The target is a PIN domain nuclease from Bacteroidota: MTYLLDSNILIFWINKETVELSKEQQKILTYPSSQLYISNASLHEIAIKVRKGNNPFNIPYKDAIKELLKRVQVLPVKNEHINEILNVPKVFPKASSSKPHGDPFDLLIIAQSIYEDMPVLSTDAYFPFYPKLKVIN

The starting design is a 74-residue minibinder: MTPKERLAQLEREFDAAMEAGDLAALSRVFDELQALAMEQRGTPDYNELNQAYIDLYEEAIRNGFAKAVTMPDQ

Backbone model:
Amino acid sequence: MTYLLDSNILIFWINKETVELSKEQQKILTYPSSQLYISNASLHEIAIKVRKGNNPFNIPYKDAIKELLKRVQVLPVKNEHINEILNVPKVFPKASSSKPHGDPFDLLIIAQSIYEDMPVLSTDAYFPFYPKLKVIN
Amino acid sequence: MTPKERLAQLEREFDAAMEAGDLAALSRVFDELQALAMEQRGTPDYNELNQAYIDLYEEAIRNGFAKAVTMPDQ
Repeated sequence: MTYLLDSNILIFWINKETVELSKEQQKILTYPSSQLYISNASLHEIAIKVRKGNNPFNIPYKDAIKELLKRVQVLPVKNEHINEILNVPKVFPKASSSKPHGDPFDLLIIAQSIYEDMPVLSTDAYFPFYPKLKVIN
Repeated sequence: MTPKERLAQLEREFDAAMEAGDLAALSRVFDELQALAMEQRGTPDYNELNQAYIDLYEEAIRNGFAKAVTMPDQ
């Protein structure tokens, strides 16, 4: 079966921070039959953090990417994914919040997951509130 | 009880559950160890607890228990 990994799942997995993963996420990541994808939006987000001096991996960035690409495929952001953002409803963390959940990278991953009908592995507390998003938490 | 003392207790419970073939007890040990590790984020104990989780998980797999205990069926 085919799965999309969000940025945090990718980081936990490469860092071997296994306790951060749910039991279902651990199963999916270890099964050879799983077809695993990461968005190039996630790679973009991480590269920006590294450029700012905040490498989230416990090994050098280039080594982490090399290890990652042995096991997962990259899902490129397409125009159809970008257009799908317009169909993603706003989700508010609190009733009083003036700012919706979802930074620009999250919205691309959500849109890609919905458009491709590809379940997303995530630890994000608000992903389950997106109506069409299939989340494995 | 300190995180190290709780880990030692969970390791004893793991050993007993493995010897007894008690799948429910194994599942509980992994759940509790995972929760303990996550409570210790940002402390020196986090890495030790995470490594202990990995080590016990690999031992359970080697003995044929992990699919029934630590990984949900799909």

The site runs from Lys16 to Tyr31 of the target and mixes helix with loop. The binder meets it with helices 2 and 3, surrounding the hydrophobic target residue Val19 and hydrogen bonding to the nearby backbone. Two salt bridges flank this patch, from binder Arg41 to target Glu20 and from binder Asp31 to target Lys23. All structures and outcomes here come from a structure prediction model, and real binding may differ.

## Step 1: Y57R + T70G

Y57R + T70G is predicted to boost binding greatly over the start and becomes the running best. In helix 3, Tyr57 only grazes target Thr30, whereas arginine lies against target Gln26 and hydrogen bonds to it. Loop residue Gly70 brushes target Lys23 and Lys27, where threonine had no lasting contact. The new bond is a plausible source of the gain, although the edits are not tested separately.

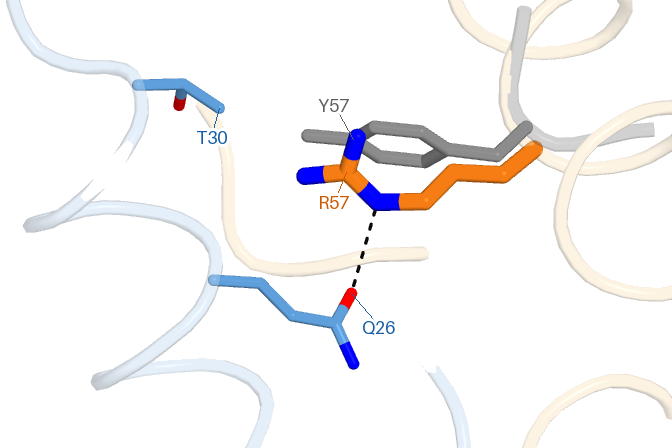
Y57R near target Gln26 and Thr30, with the old side chain in gray, the new one in orange and target residues in blue. In every panel, a dashed line is a polar contact in that particular model; only those that persist from model to model count as bonds in the text.

## Step 2: R57Q + R62D

With R57Q + R62D the modelled interface improves, and both edits are carried forward. Glutamine gives up arginine's packing but keeps the hydrogen bond to target Gln26, suggesting that a neutral amide is enough here. Position 62 makes no regular contact in either form, while binder Ser27 gains a backbone hydrogen bond to target Lys23.

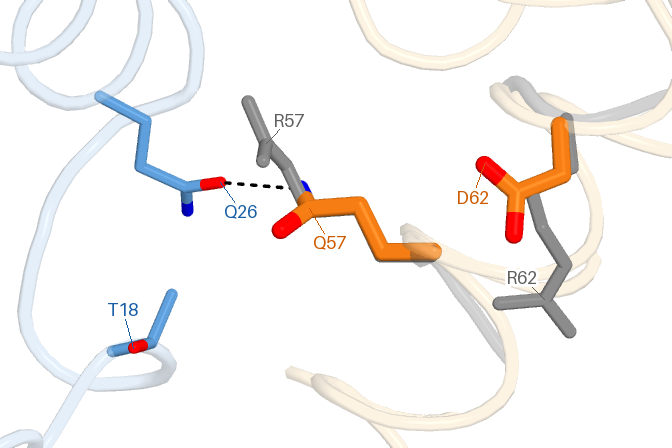
R57Q + R62D, shown with target Thr18 and Gln26.

## Step 3: M38R + D62R

Computed binding goes up with M38R + D62R, which becomes the running best. In helix 2, Met38 rests against target Val19. Arginine instead lies along target Glu20 and hydrogen bonds to the backbone of both residues, and binder Tyr46 gains a bond to target Glu17. A long, positive side chain probably suits this acidic corner, though restoring Arg62, outside the interface, may also contribute.

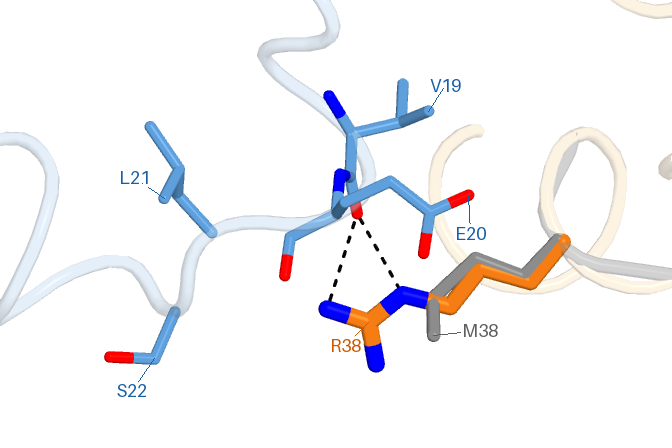
M38R beside target Val19, Glu20, Leu21 and Ser22.

## Step 4: R38K + P72E

R38K + P72E leaves computed binding about level, so the running best stands. Lysine only skims target Val19 and Glu20, and Glu72 trades proline's packing against target Tyr31 for a backbone hydrogen bond. Binder Tyr46 loses its bond to target Glu17, and binder Met71 leaves target Thr30. The contacts do not explain why these losses cost so little.

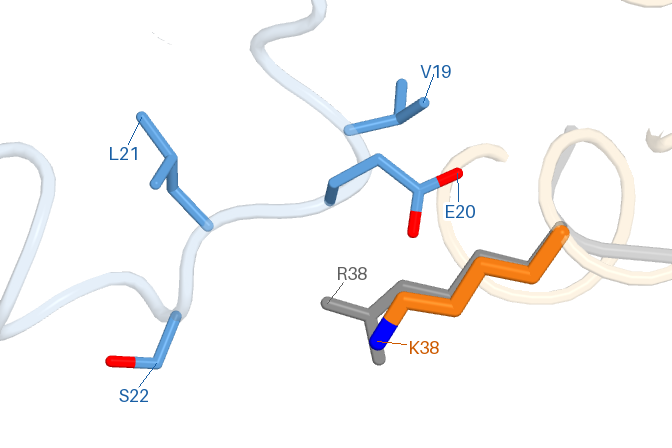
R38K with target residues Val19 through Ser22.

## Step 5: A37I + P72F

The calculation strongly disfavors A37I + P72F, and the pair is dropped. Binder Ala37 normally sits against target Val19, and Pro72 against target Tyr31, but the variant cannot be placed reliably. Both replacements are larger, so crowding at either spot is possible.

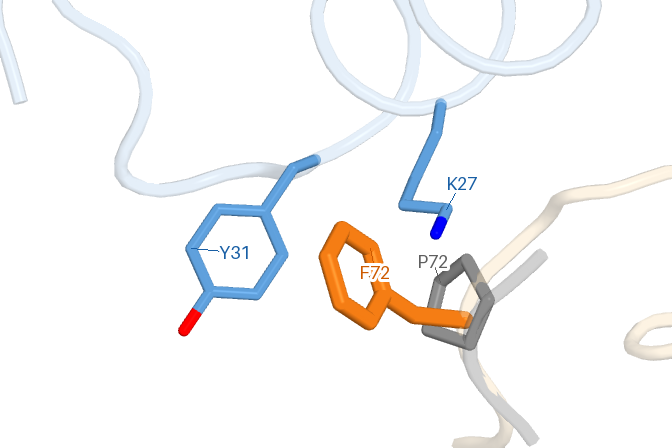
P72F near target Lys27 and Tyr31.

## Step 6: Q34R + R41E

After Q34R + R41E the modelled interaction gets much weaker, and neither edit is kept. No dependable binding geometry emerges. Glutamate at 41 puts a like charge where arginine paired with target Glu20, which probably causes repulsion. Arginine may also fit poorly where binder Gln34 bonded to the backbone of target Val19 and Leu21.

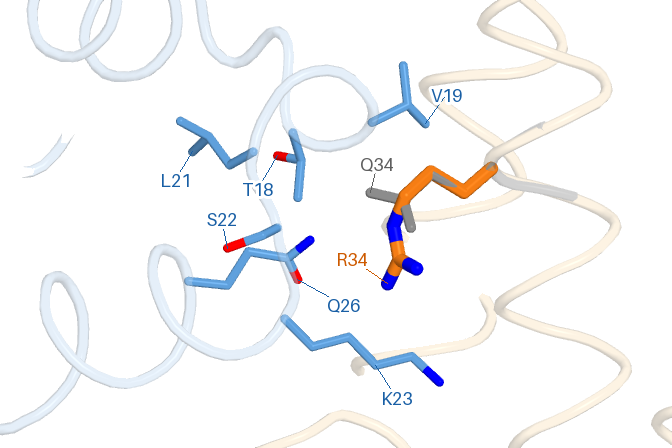
Q34R laid onto the earlier design's pose, among target residues including Val19, Leu21 and Lys23.

## Step 7: F30I + D31N

F30I + D31N makes little difference to predicted binding and is not adopted. Binder Asp31's salt bridge to target Lys23 becomes a neutral hydrogen bond, position 30 loses its faint contact, and binder Ser27 loses its bonds to the same lysine. This edge of the interface appears tolerant.

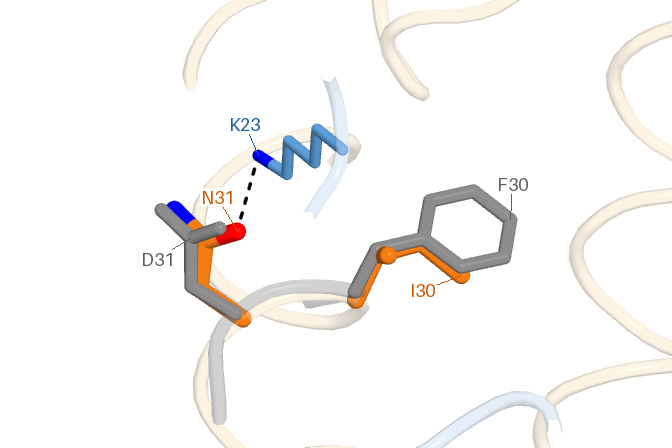
F30I + D31N beside target Lys23.

## Step 8: R38D + P72I

The modelled interface deteriorates sharply with R38D + P72I, which is discarded. The binder's placement becomes uncertain. Aspartate cannot donate arginine's hydrogen bonds and brings negative charge toward target Glu20, while isoleucine removes the proline ring that rested on target Tyr31. Either could be responsible.

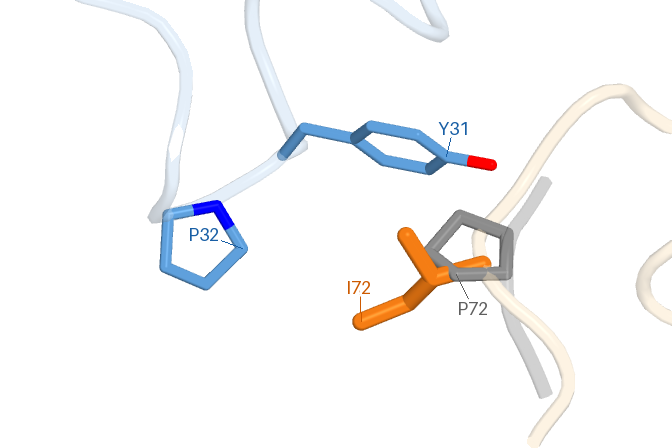
P72I overlaid on the earlier design's pose, with target Tyr31 and Pro32.

## Step 9: S27Y + Y46K

S27Y + Y46K is predicted to diminish binding greatly and is set aside. No trustworthy complex is available, so only the old contacts offer clues. Binder Tyr46 covered target Val19 while bonding to target Glu17 and Glu20, a double role that lysine is unlikely to fill despite its complementary charge. Tyrosine may also be too bulky where Ser27 met target Lys23.

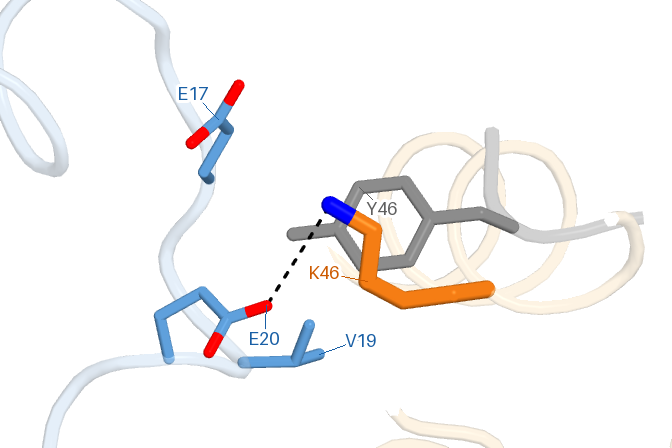
Y46K with target Glu17, Val19 and Glu20.

## Step 10: Q34T + V69Q

Computed binding holds steady with Q34T + V69Q, leaving the running best in place. Threonine loses Gln34's bonds to the target backbone and only just reaches target Val19. In helix 4, Gln69 brushes target Lys23, as valine did, and also target Gln26. The hydrogen bonds from position 34 therefore seem dispensable.

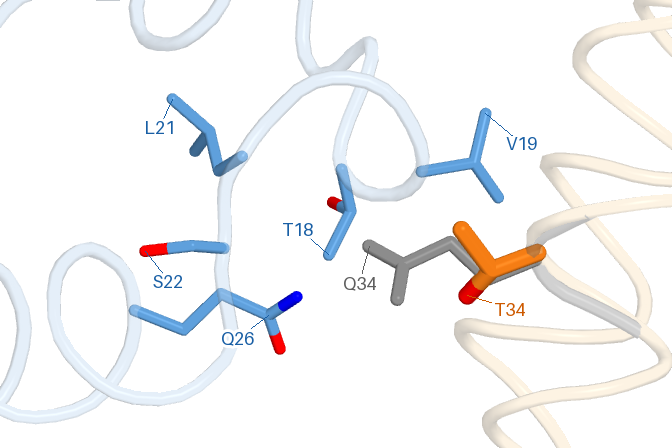
Q34T near target Thr18, Val19, Leu21, Ser22 and Gln26.

## Step 11: Q34W + R38W

Q34W + R38W sends computed binding far down and is not retained. The model finds no convincing arrangement. The original side chains lie one helical turn apart and both bond to the target backbone around Val19, where there is probably too little room for two rigid indole rings.

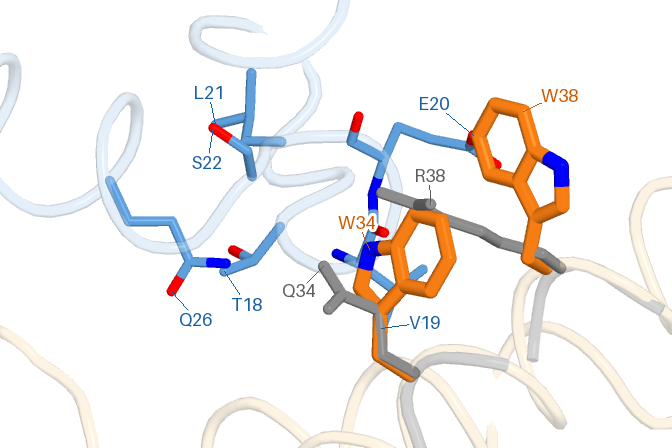
Q34W + R38W placed on the earlier design's pose, by target residues including Val19, Glu20 and Leu21.

## Step 12: K4S + L23K

The calculation is indifferent to K4S + L23K, and the running best is unchanged. These binder positions, in helices 1 and 2, have no persistent contact with the target before or after, which fits the neutral result.

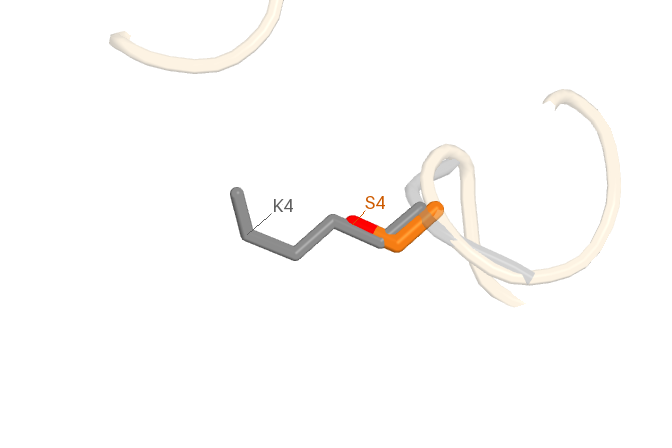
K4S, with no target residue close enough to be drawn.

## Step 13: R38G + Y46F

With R38G + Y46F the modelled interaction gets weaker, so the pair is rejected. Gly38 makes none of arginine's contacts. Phe46 still lies against target Val19 and also meets target Glu20, but without a hydroxyl it bonds to neither glutamate. Packing alone seems not to replace these polar contacts, and glycine may also loosen helix 2.

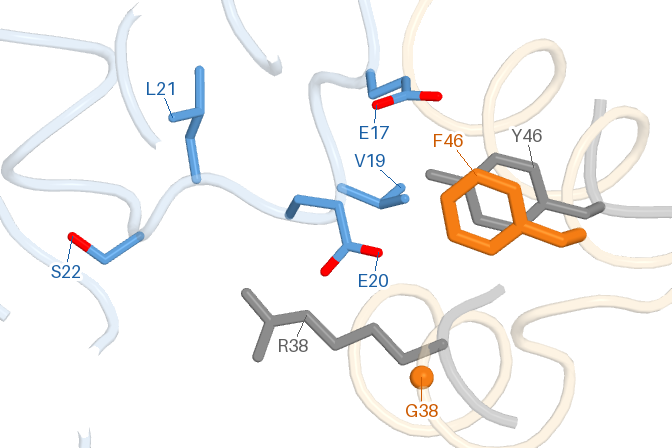
R38G + Y46F with target Glu17 and Val19 through Ser22.

## Step 14: R41I + G70Q

R41I + G70Q is heavily disfavored by the calculation and goes no further. The binding mode is left unresolved. Isoleucine cannot form Arg41's salt bridge to target Glu20, whereas Gly70 only grazed target Lys27. The lost bridge is the likelier cause, though the loop may also need glycine's flexibility.

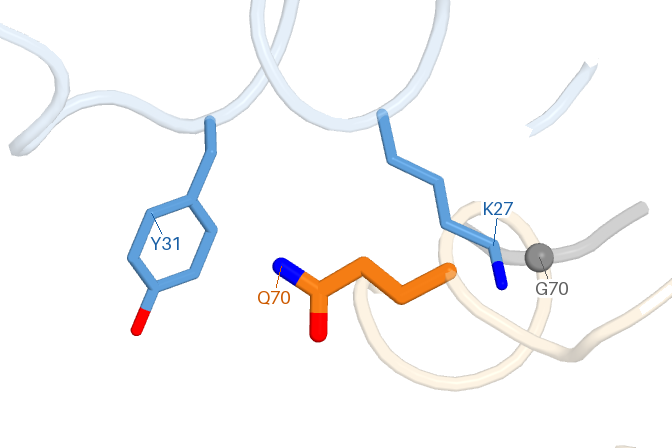
G70Q near target Lys27 and Tyr31.

## Step 15: R38Q + N50A

Predicted binding falls steeply with R38Q + N50A, and both edits are dropped. The variant has no reliable docked position. Binder Asn50 bonded to the backbone of target Lys16, Thr18 and Val19, which alanine's methyl group cannot do. That loss may well dominate, but position 38 gives up its charge at the same time.

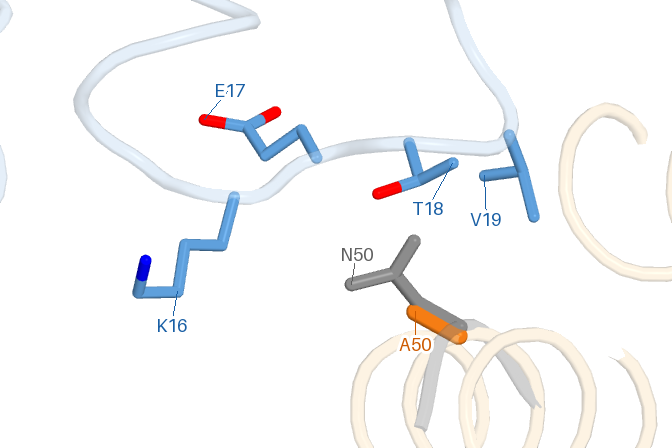
N50A superimposed on the earlier design's pose, with target Lys16 through Val19.

## Step 16: R38F + Y53R

R38F + Y53R makes the modelled interface deteriorate severely and is not kept. How the variant would sit is unclear. Binder Tyr53 spanned target Thr18, Val19 and Gln26 and bonded to the last, and flexible arginine probably covers that surface poorly. Phenylalanine at 38, meanwhile, has no side-chain donor for the target backbone.

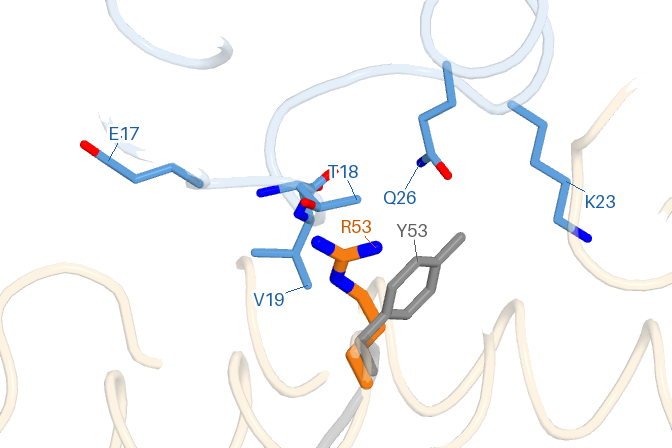
Y53R laid onto the earlier design's pose, near target residues including Thr18, Val19 and Gln26.

## Step 17: N50Q + Q57F

A large drop in computed binding follows N50Q + Q57F, so the running best stays. The model cannot settle on a complex. Glutamine retains Asn50's amide, but its extra methylene may push that group out of register with the target backbone. Phenylalanine also removes the group at 57 that bonded to target Gln26.

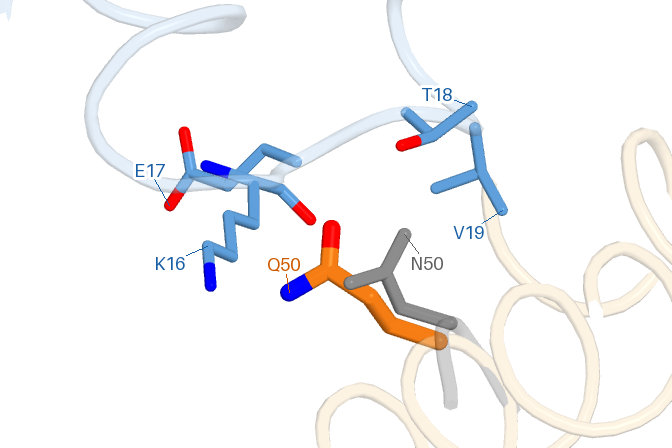
N50Q beside target Lys16, Glu17, Thr18 and Val19.

## Step 18: S27T + Q34M

S27T + Q34M leaves the modelled interaction about as strong as before and is not carried forward. Met34 keeps the packing against target Val19 without glutamine's hydrogen bonds, echoing step 10. Thr27 loses serine's bonds to target Lys23, though the backbone of binder Ala68 picks up that lysine and may compensate. Binder Tyr46 also lets go of target Glu17.

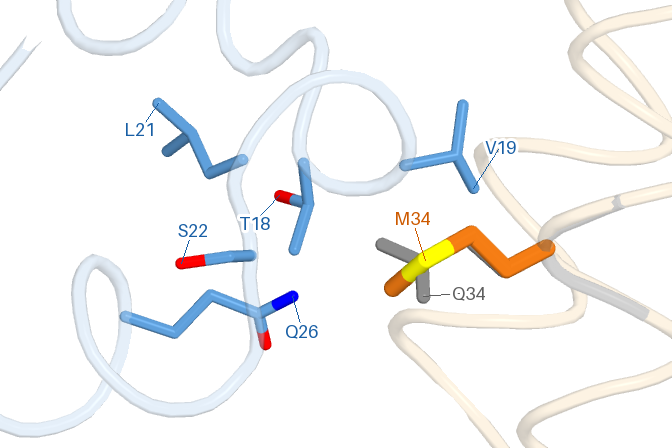
Q34M among target Thr18, Val19, Leu21, Ser22 and Gln26.

## Step 19: R41P + Y46F

R41P + Y46F is predicted to diminish binding sharply and is discarded. No credible placement is found. Together the edits remove Arg41's salt bridge and Tyr46's hydrogen bond to target Glu20, and proline may distort the loop. Y46F accompanies a smaller loss in step 13, which points tentatively to position 41.

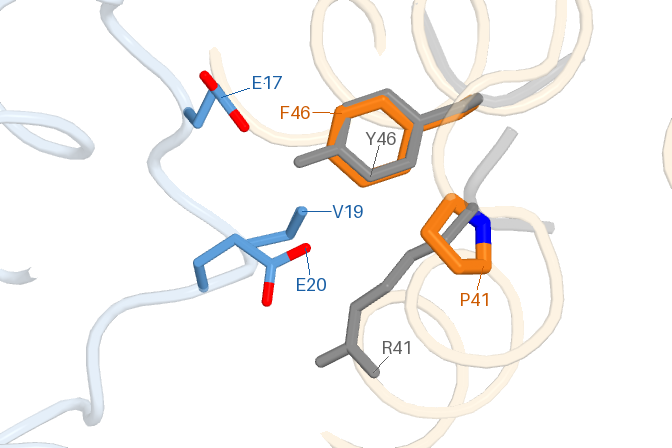
R41P + Y46F overlaid on the earlier design's pose, with target Glu17, Val19 and Glu20.

## What the target wants

The overall best is the design from step 3, which carries M38R + Y57Q + T70G and is predicted to bind far better than the start: MTPKERLAQLEREFDAAMEAGDLAALSRVFDELQALAREQRGTPDYNELNQAYIDLQEEAIRNGFAKAVGMPDQ

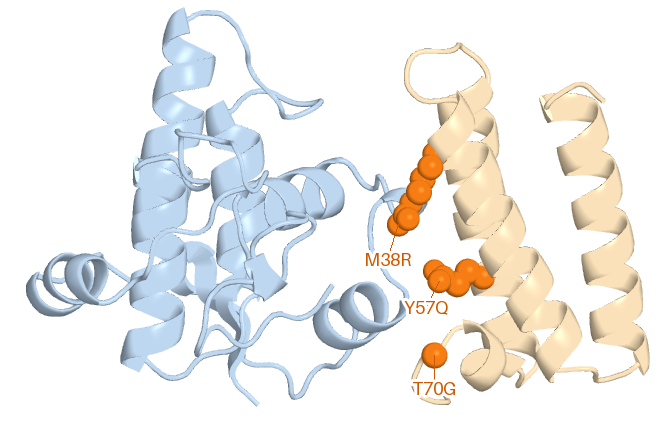
The final complex, with the target in pale blue, the binder in pale orange and side chains that differ from the start as orange spheres.

The predictions favor a binder that encloses target Val19 and satisfies the polar groups around it. Because the edits come in pairs, each position's role is an inference. The core appears to need a short amide, Asn50, against the target backbone, and two rings that both pack and hydrogen bond, Tyr46 and Tyr53, with small Ala37 alongside. Near target Glu20, long positive side chains are favored: Arg41 for the salt bridge, and arginine, or perhaps lysine, at 38. A polar side chain such as glutamine at 57 suits target Gln26.

The calculation allows more freedom at binder positions 27, 30 and 31, which accept modest changes, and at 34, which accepts threonine or methionine. It disfavors variants that place acids near target Glu20, remove Arg41, alter Asn50 or replace either tyrosine, as well as those with the bulkier side chains tried at 27, 34 and 37 or an aromatic ring at 38.